This site asks a binder to cover exposed hydrophobic side chains while also satisfying the charged and polar groups right beside them, which are costly to pull out of water without a partner. The target is a uroporphyrinogen decarboxylase (URO-D) domain-containing protein from the Terrabacteria group, and the binder is a 72-residue minibinder.

Target sequence: MGIYEERLNRIQAAIALEPVDKVPVISGLSAVAAPMTNTRMSAFLSDMELNCTCNIRATDMLGNVDGVQATLASPEGLPTLWLSNIGVPGEDIEDDQLWQVIEKELVTQEDYDLILKDGFGPWYQQFMKEKLRDPLTRMKPLNDYGPTAQKRFEEAGYVVVKNMSLLTPFEMLCGGRSLEAFLIDDLMDIPEKVDQVFAEIHKYNMERYIQRFESPAKPFGVWVGGWRGTPETLSPAMFRHFSWKYFRELVDLCIQYHVVPIMHLDACWDLGLEYFRDIPAGKAVMALDGKTDIHKAKEVVGDTICIMGDVPASMLAFSTPQQVYDYTKNLIQTVGPTGYMICSGCDIPYNGKVENMQMMAKAADDAAKR

Starting binder: VPSFLNREELRQDLPWLRELKKYLKARLKEVQEKLANGDGDPPENREMIARAKIYIAKVQGRIDAIEEVLAQ

In silico complex, binder last:
Amino acid sequence: MGIYEERLNRIQAAIALEPVDKVPVISGLSAVAAPMTNTRMSAFLSDMELNCTCNIRATDMLGNVDGVQATLASPEGLPTLWLSNIGVPGEDIEDDQLWQVIEKELVTQEDYDLILKDGFGPWYQQFMKEKLRDPLTRMKPLNDYGPTAQKRFEEAGYVVVKNMSLLTPFEMLCGGRSLEAFLIDDLMDIPEKVDQVFAEIHKYNMERYIQRFESPAKPFGVWVGGWRGTPETLSPAMFRHFSWKYFRELVDLCIQYHVVPIMHLDACWDLGLEYFRDIPAGKAVMALDGKTDIHKAKEVVGDTICIMGDVPASMLAFSTPQQVYDYTKNLIQTVGPTGYMICSGCDIPYNGKVENMQMMAKAADDAAKR
Amino acid sequence: VPSFLNREELRQDLPWLRELKKYLKARLKEVQEKLANGDGDPPENREMIARAKIYIAKVQGRIDAIEEVLAQ
């Protein structure tokens, strides 16, 4: 059995809530692979072979990693997810900076009327070209290299656990509106119209997700984004109606197709943990960022859901290696070893320290020797 | 008030709306203090102040509408 199959079995056992020989370590690397490999962001972003090479080298630098959540790191797909413009290093912003979402209200209430009149698909195609700088064309190098990048990571012995992100209509539309405008001008003032627009968006997205899941390019797992439509942001009834309804349909779709839903939850979900209790056991991952109490999550859903995270971005950037090691060791002892995978709370920050990143894998190795 | 919320759900919205109003007021105060302290006066700050006042009024109007329904 090769190292790839050993790591695949380990990850699958963790997700299935079965005993593991070692707590899996899942990489949170993304853009930070460029500075880790002394590569300029503009070169990294313009050459997908180099991008992939840098990400493999960066993964090797972390130590005994089992899985990755990105084979290529690029901002070029983000406009399609968030309906927002992205500042690109070396093009829109300085070459030594991380890309940044330019938060503008690019979607208006008049666009809702157009969506309902013409359909989401035609509106979305034109919106991408006219307002988002034609991201489908910009993404072509990413899409073309994607299969090769996955093969290269697997040949290097790494499991690619995530290749795609699924979005609720809330997450997508909130990106194009801004949160305050969406809450106040839309959800409060025109909730019935929002429901109609959500139905159009969700129908379009579900058709695309099903096509991908029925194709030879079916992913091992996908992120299901819980980023702004959270129990912290919305009242309970508004959360259930505008966010959870669609989030749960995406999770159920993944499970139906034997795709692992990696429920990528930002902000604090403490008040919403109970919603996850009836997800089928051994089928899903809850990925936490440090704001949700990971120990409470283990108590509430740990019998059915594998938990991943939550080593804080701030620790990876600003703490000592010993602090990262001790934090990770505590997670292995209190959240693991069953139904747990070690990961940073979100993408490893652009200013993350390699010596800190290495401590996650070291802690996992040391715990396995005991 | 939205047709998808029953009376109990409307009652549950009130604390959330009050917190949202409190948040908007705190943001408004912060921007107003920055302007008073001479920390810059770009046009977007004046737009932010005007927008925050409109949103505070909208949230208050929603609170009032819910309270009127619940009093029946």
């Amino acid at each position: 059995m090769g190292i790839y199959e050993e790591r695949l079995n380990r990850i699958q056992a963790a997700i299935a809530l079965e005993p593991v020989d070692k707590v899996p370590v899942i990489s949170g690397l993304s853009a930070v692979a460029a500075p880790m490999t002394n590569t300029r962001m503009s070169a990294f972003l313009s050459d997908m072979e180099l991008n992939c090479t840098c990400n493999i080298r960066a993964t090797d630098m972390l130590g005994n990693v089992d899985g990755v959540q990105a084979t290529l790191a690029s901002p070029e797909g983000l406009p399609t997810l968030w309906l927002s413009n992205i500042g690109v290093p070396g093009e829109d912003i300085e070459d030594d900076q991380l890309w940044q979402v330019i938060e503008k209200e690019l979607v208006t209430q008049e666009d809702y009327d157009l969506i309902l009149k013409d359909g989401f698909g035609p509106w979305y195609q034109q919106f991408m070209k006219e307002k988002l700088r034609d991201p489908l064309t910009r993404m072509k190098p990413l899409n073309d290299y994607g299969p090769t990048a996955q093969k290269r990571f697997e040949e290097a012995g790494y499991v690619v656990v995530k290749n795609m992100s699924l979005l609720t209509p809330f997450e997508m539309l909130c990106g194009g509106r801004s949160l305050e405008a969406f809450l106040i001008d839309d959800l409060m003032d025109i909730p019935e119209k929002v429901d109609q627009v959500f139905a159009e968006i969700h129908k379009y997205n579900m058709e695309r997700y099903i096509q991908r899941f029925e194709s030879p390019a079916k992913p091992f797992g996908v992120w299901v984004g819980g980023w702004r439509g959270t129990p912290e942001t919305l009242s309970p009834a508004m959360f259930r109606h505008f966010s959870w309804k669609y989030f749960r349909e995406l999770v159920d779709l993944c499970i139906q197709y034997h795709v692992v839903p990696i429920m990528h939850l930002d902000a604090c979900w403490d008040l919403g943990l109970e919603y996850f209790r009836d997800i089928p056991a051994g089928k899903a991952v809850m990925a936490l960022d440090g704001k949700t109490d990971i120990h409470k999550a283990k108590e509430v859903v740990g019998d059915t859901i594998c938990i991943m995270g939550d080593v804080p971005a701030s620790m990876l950037a600003f703490s000592t290696p010993q602090q990262v090691y001790d934090y990770t060791k505590n997670l292995i002892q209190t959240v693991g070893p069953t139904g747990y995978m070690i990961c940073s709370g979100c993408d490893i920050p652009y200013n993350g320290k390699v010596e800190n990143m290495q401590m996650m894998a070291k802690a996992a190795d040391d715990a396995a020797k005991r | 008030v939205p047709s998808f919320l029953n009376r109990e759900e409307l009652r549950q919205d009130l604390p959330w709306l009050r917190e949202l109003k409190k948040y908007l007021k705190a943001r408004l105060k912060e921007v107003q203090e920055k302007l008073a302290n001479g920390d810059g006066d770009p046009p977007e700050n004046r737009e932010m102040i005007a927008r925050a006042k409109i949103y505070i009024a909208k949230v208050q109007g929603r609170i009032d509408a819910i309270e009127e329904v619940l009093a029946q």

All structures and outcomes here are computed, and none has been checked by experiment. Each design is built on the current lead and compared with it, beginning with the starting binder.

## Design 1: position 58

The swap is K to G at position 58, in the binder's second helix. The lysine rests against target I184 and forms salt bridges with D185 and D189. Here the swap sharply lowers predicted binding. No reliable bound arrangement emerges, so the explanation is an inference: glycine removes both charge and packing, and it tends to destabilize helices.

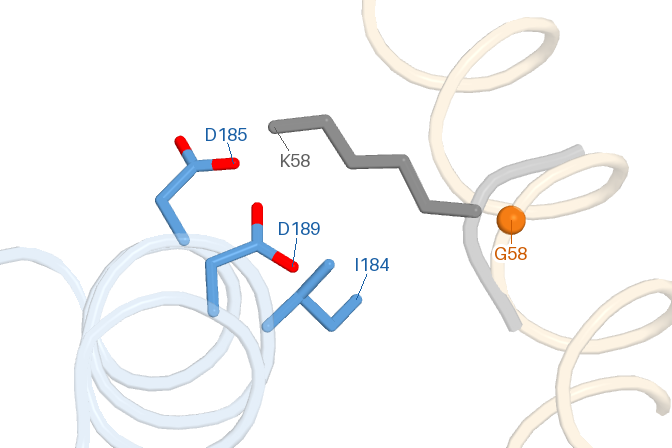
K to G at position 58 near target I184, D185 and D189, with the old side chain gray, the new residue orange and target residues blue. Throughout, dashed lines are the polar contacts of just the one model drawn; a bond that most other predictions lack is treated as absent in the text.

## Design 2: positions 4 and 9

This pairs F to Y at position 4 with E to D at position 9. The phenylalanine, in the binder's opening loop, lies against target H241 and F242, while the glutamate, in the first helix, touches A237 and pairs with R240. If the binder takes on both swaps, its engagement will likely be greatly enhanced, and this becomes the current lead.

Y4 keeps both ring partners and adds target A237, while D9 preserves the glutamate's contacts. Binder W16, Y23 and L24 also pick up target L183, E180 and I184, respectively. The whole first helix may sit more snugly, though neither swap can be credited alone.

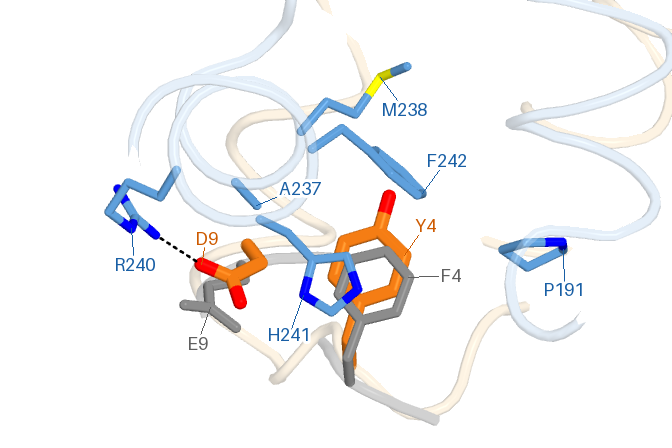
F to Y at position 4 and E to D at position 9, with target residues including A237, R240, H241 and F242.

## Design 3: position 59

Next is V to M at position 59, where the second-helix valine contacts target I184 and M188. The swap is predicted to be unfavorable for binding. Methionine reaches the same partners and binder W16 gains M188, but binder Y23 and L24 lose their packing. The longer side chain may nudge part of the first helix away.

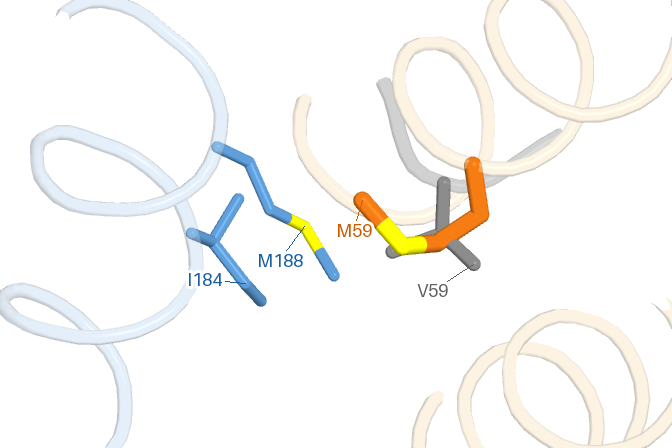
V to M at position 59, beside target I184 and M188.

## Design 4: positions 4 and 9

The swaps are Y to V at position 4 and D to T at position 9. The tyrosine covers target A237, H241 and F242, and the aspartate touches A237 and pairs with R240. Here the pair lowers predicted binding by a wide margin. V4 has no stable contact, T9 only grazes A237, and binder P2 and W16 lose target P191 and L183, respectively. Giving up a ring and a salt bridge together probably loosens this end of the interface.

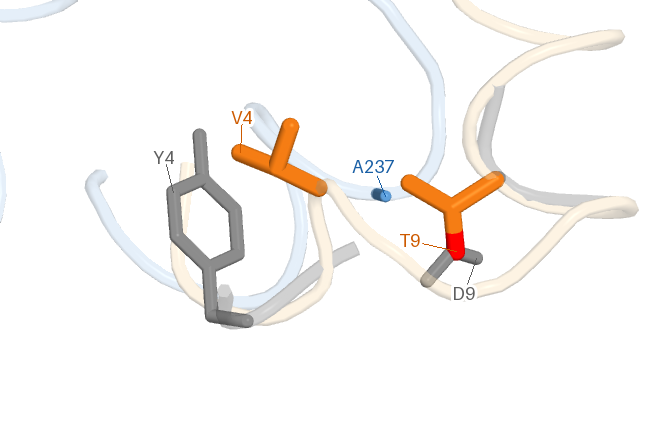
Y to V at position 4 and D to T at position 9 near target A237, with the old binder overlaid on the new pose.

## Design 5: position 55

This is Y to W at position 55, in the second helix. The tyrosine lies across target E180, A181, I184 and D185, hydrogen bonding to D185. With tryptophan, engagement will likely be enhanced, and the swap joins the current lead. W55 keeps all those interactions, and binder K58 now also packs against target D189. The larger ring plausibly covers the patch better while still donating a hydrogen bond.

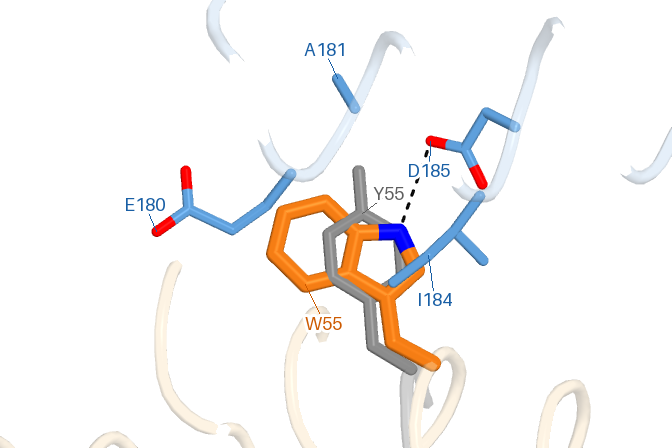
Y to W at position 55, against target E180, A181, I184 and D185.

## Design 6: positions 2 and 16

P to V at position 2 comes with W to S at position 16. The loop proline touches target P191. The first-helix tryptophan sits on target L234, S235 and M238 and hydrogen bonds to the T233 backbone. The combination is modelled as highly unfavorable for binding.

S16 retains only S235, and V2 just brushes P191. Binder L17 and K58 lose some packing, although binder E44 gains a salt bridge to target K104. The missing indole ring is the likeliest cause, but this design does not isolate it.

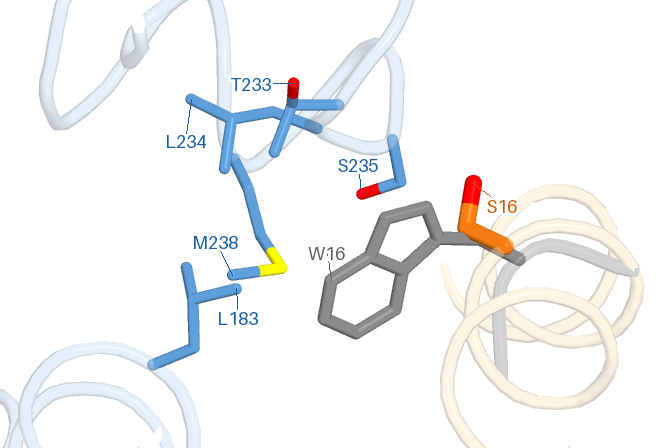
W to S at position 16, with target L183, T233, L234, S235 and M238.

## Design 7: position 33

The swap is E to R at position 33, a first-helix site with no lasting target contact. Here the charge reversal keeps predicted binding about steady. Arginine finds no partner either, presumably because it lies outside the interface, and the current lead stays as it is.

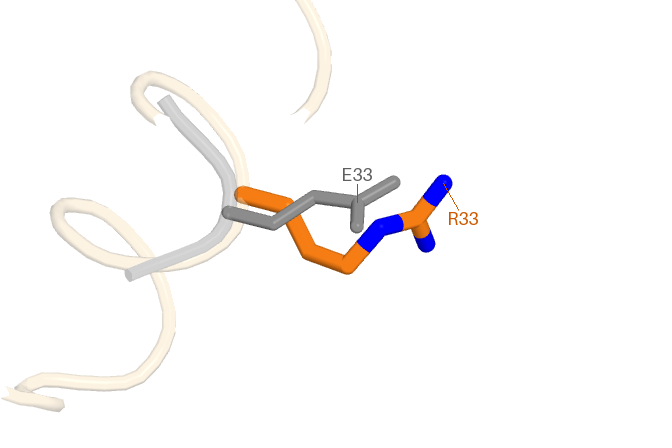
E to R at position 33, with no target residue near enough to show.

## Design 8: positions 4 and 23

This combines Y to I at position 4 with Y to K at position 23. Y4 contacts target A237, H241 and F242, while Y23, in the first helix, leans on target E180 and hydrogen bonds to it. If the binder takes on both, its engagement will likely be impaired. Neither replacement holds a contact, even though lysine could in principle pair with E180. Both sites may depend on a ring's reach and flat surface, but their shares cannot be separated.

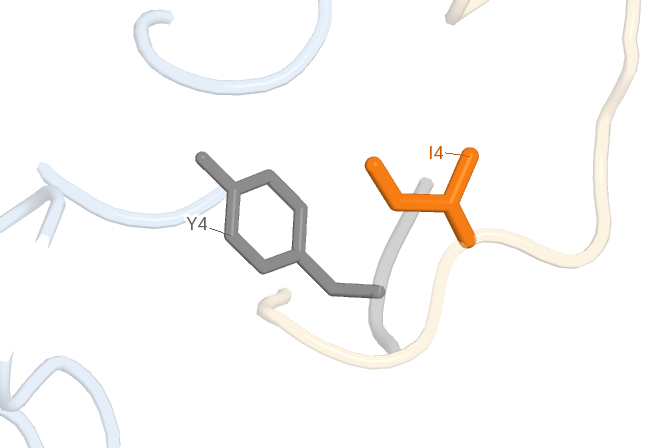
Y to I at position 4, with the old binder overlaid on the new pose and no target residue near enough to show.

## Design 9: positions 39 and 62

The swaps are D to I at position 39 and R to H at position 62. The loop aspartate has no regular target partner, and the second-helix arginine touches target M188 and hydrogen bonds to its backbone. The pair is predicted to be roughly neutral for binding and is not kept.

I39 remains unengaged. H62 still touches M188 but hydrogen bonds to target D189 instead, which may compensate. Elsewhere, binder W16 gains packing against M188 while Y23 and V59 each lose some.

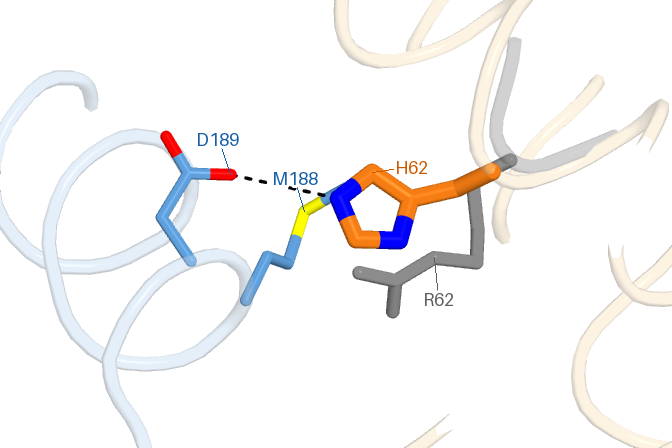
R to H at position 62, beside target M188 and D189.

## Design 10: positions 12 and 62

Q to E at position 12 accompanies R to Q at position 62. The first-helix glutamine rests on target P236, and the arginine has its packing and backbone hydrogen bond at M188. Here the swaps lower predicted binding. E12 keeps P236 and adds a salt bridge to target R240, while Q62 touches M188 without a hydrogen bond. Unlike histidine, glutamine finds no substitute bond, which may matter, though E12 could also be repelled by the binder's nearby acids.

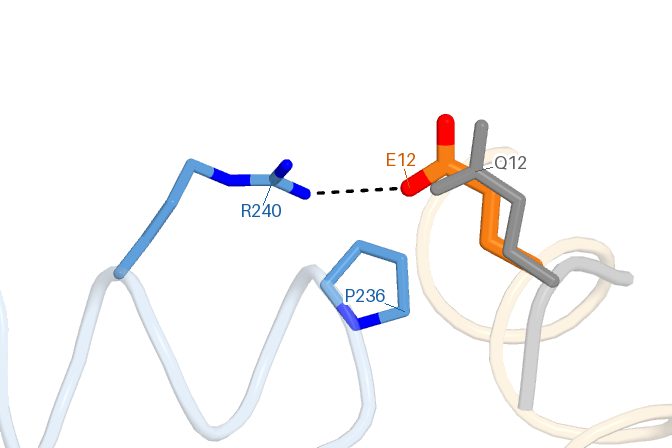
Q to E at position 12, with target P236 and R240.

## Design 11: positions 2 and 13

This pairs P to G at position 2 with D to P at position 13. P2 touches target P191, and D13 hydrogen bonds to target S235. With these swaps, engagement will likely be severely impaired. The binder cannot be placed with confidence, leaving no contacts to interpret. Proline lacks a backbone NH and may distort the first helix, while glycine may loosen the opening loop.

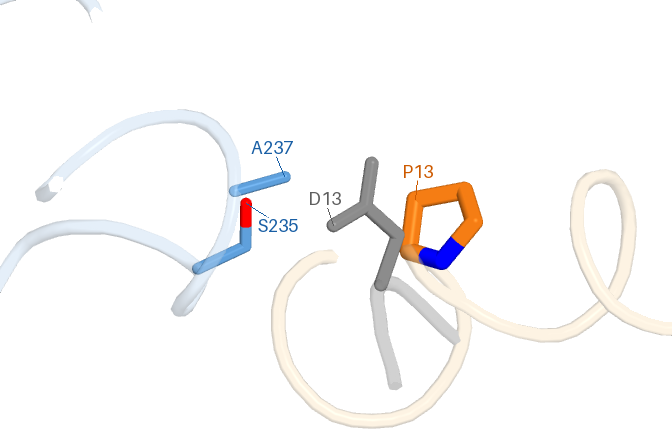
D to P at position 13, near target S235 and A237.

## Design 12: position 58

The swap is K to N at position 58. In the current lead, the lysine packs against target I184 and D189 and bridges to both D185 and D189. Asparagine is computed to be unfavorable for binding. It only skims I184, M188 and D189, apparently lacking the length and charge to engage the two acids.

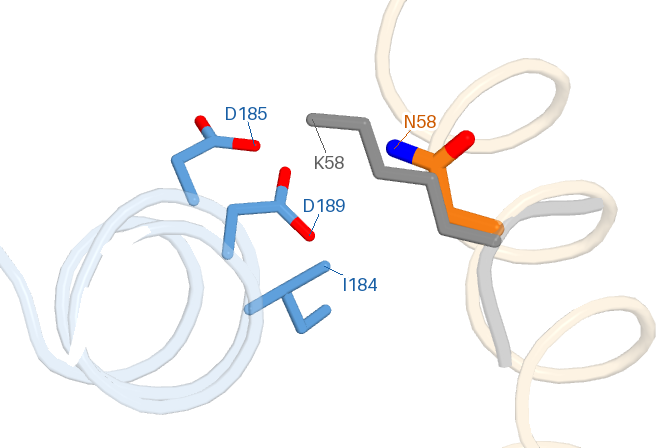
K to N at position 58, with target I184, D185 and D189.

## Design 13: positions 16 and 55

W to L at position 16 comes with W to N at position 55. W16 contacts target T233, L234, S235 and M238, while W55 covers E180, A181, I184 and D185. Here the pair lowers expected binding drastically, and no trustworthy complex is predicted. Each helix loses a broad ring and its hydrogen bond, which probably leaves too little to seat the binder.

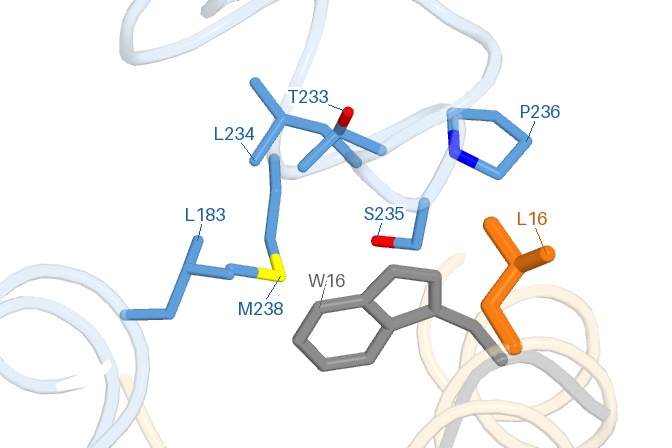
W to L at position 16, among target residues including T233, L234, S235 and M238.

## Design 14: position 58

This is K to M at position 58, replacing the lysine that lies on target I184 and pairs with D185 and D189. If the binder takes on methionine, its engagement will likely be greatly impaired. Packing against I184 and D189 survives, but both salt bridges disappear. Taken with glycine and asparagine, this suggests that the positive charge is what counts. Asparagine may cost less because a polar group suits the acids better.

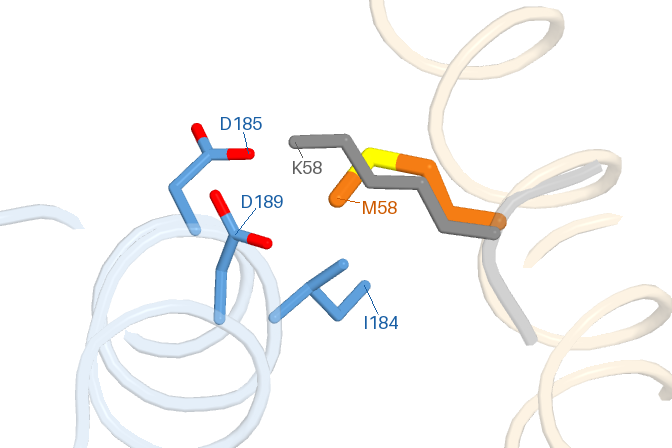
K to M at position 58, with target I184, D185 and D189.

## Design 15: positions 5 and 13

The swaps are L to M at position 5 and D to Q at position 13. The loop leucine only grazes target A237, and the aspartate hydrogen bonds to S235. The pair is predicted to be favorable for binding and enters the current lead. M5 settles onto A237, and Q13 keeps the S235 bond while reaching target M238, although binder P2 loses P191. Extra reach at either position could explain the gain.

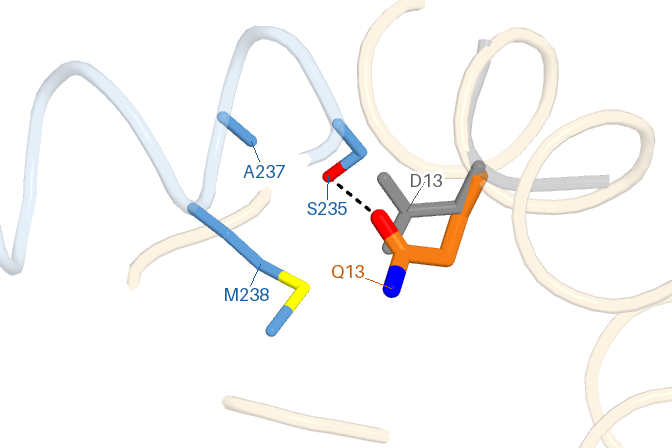
D to Q at position 13, with target S235, A237 and M238.

## Design 16: position 24

The swap is L to V at position 24, where the first-helix leucine contacts target I184. Here valine keeps predicted binding about steady and is not carried forward. It scarcely reaches I184, so this contact seems minor, perhaps because other binder residues already surround that side chain.

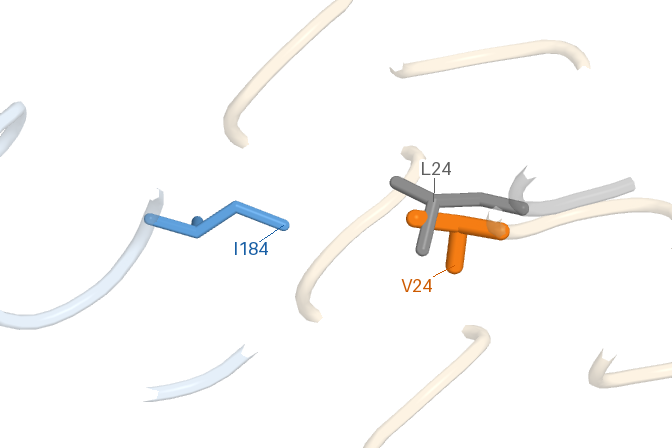
L to V at position 24, beside target I184.

## What this target wants

Design 15 is the best overall, with a confidently modelled interface and far better predicted binding than the start. It carries Y4, M5, D9, Q13 and W55.

Final binder: VPSYMNREDLRQQLPWLRELKKYLKARLKEVQEKLANGDGDPPENREMIARAKIWIAKVQGRIDAIEEVLAQ

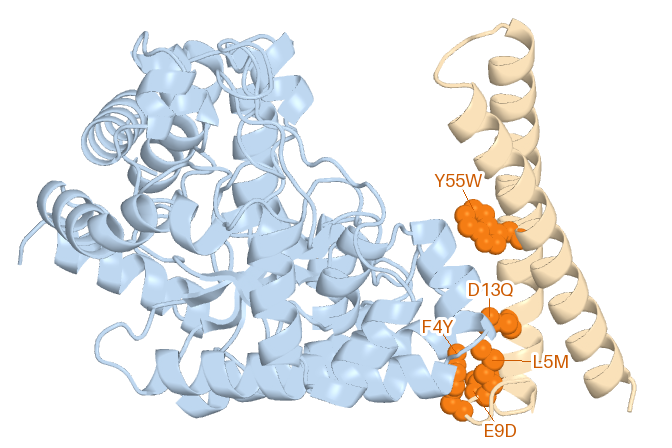
The final complex, with the target pale blue, the binder pale orange and side chains that differ from the start as orange spheres.

Along the target helix bearing E180 to D189, the predictions favor lysine at binder position 58 for the two aspartates, tryptophan at 55, and compact valine over methionine at 59. These preferences rest on single swaps and are the clearest. Binder L17, L20, Y23 and L24 complete the cover, and position 62 appears to suit a side chain that makes a hydrogen bond.

Across target T233 to F242, the evidence comes from paired swaps. It points to an aromatic ring at binder position 4, tryptophan at 16, an acid at 9 facing target R240, and methionine at 5 together with glutamine at 13.

The predictions argue against neutralizing position 58, replacing the interface rings with smaller side chains, or putting proline at 13 in the first helix. Overall, they favor side chains that cover hydrophobic surface while also giving the neighboring polar groups a partner.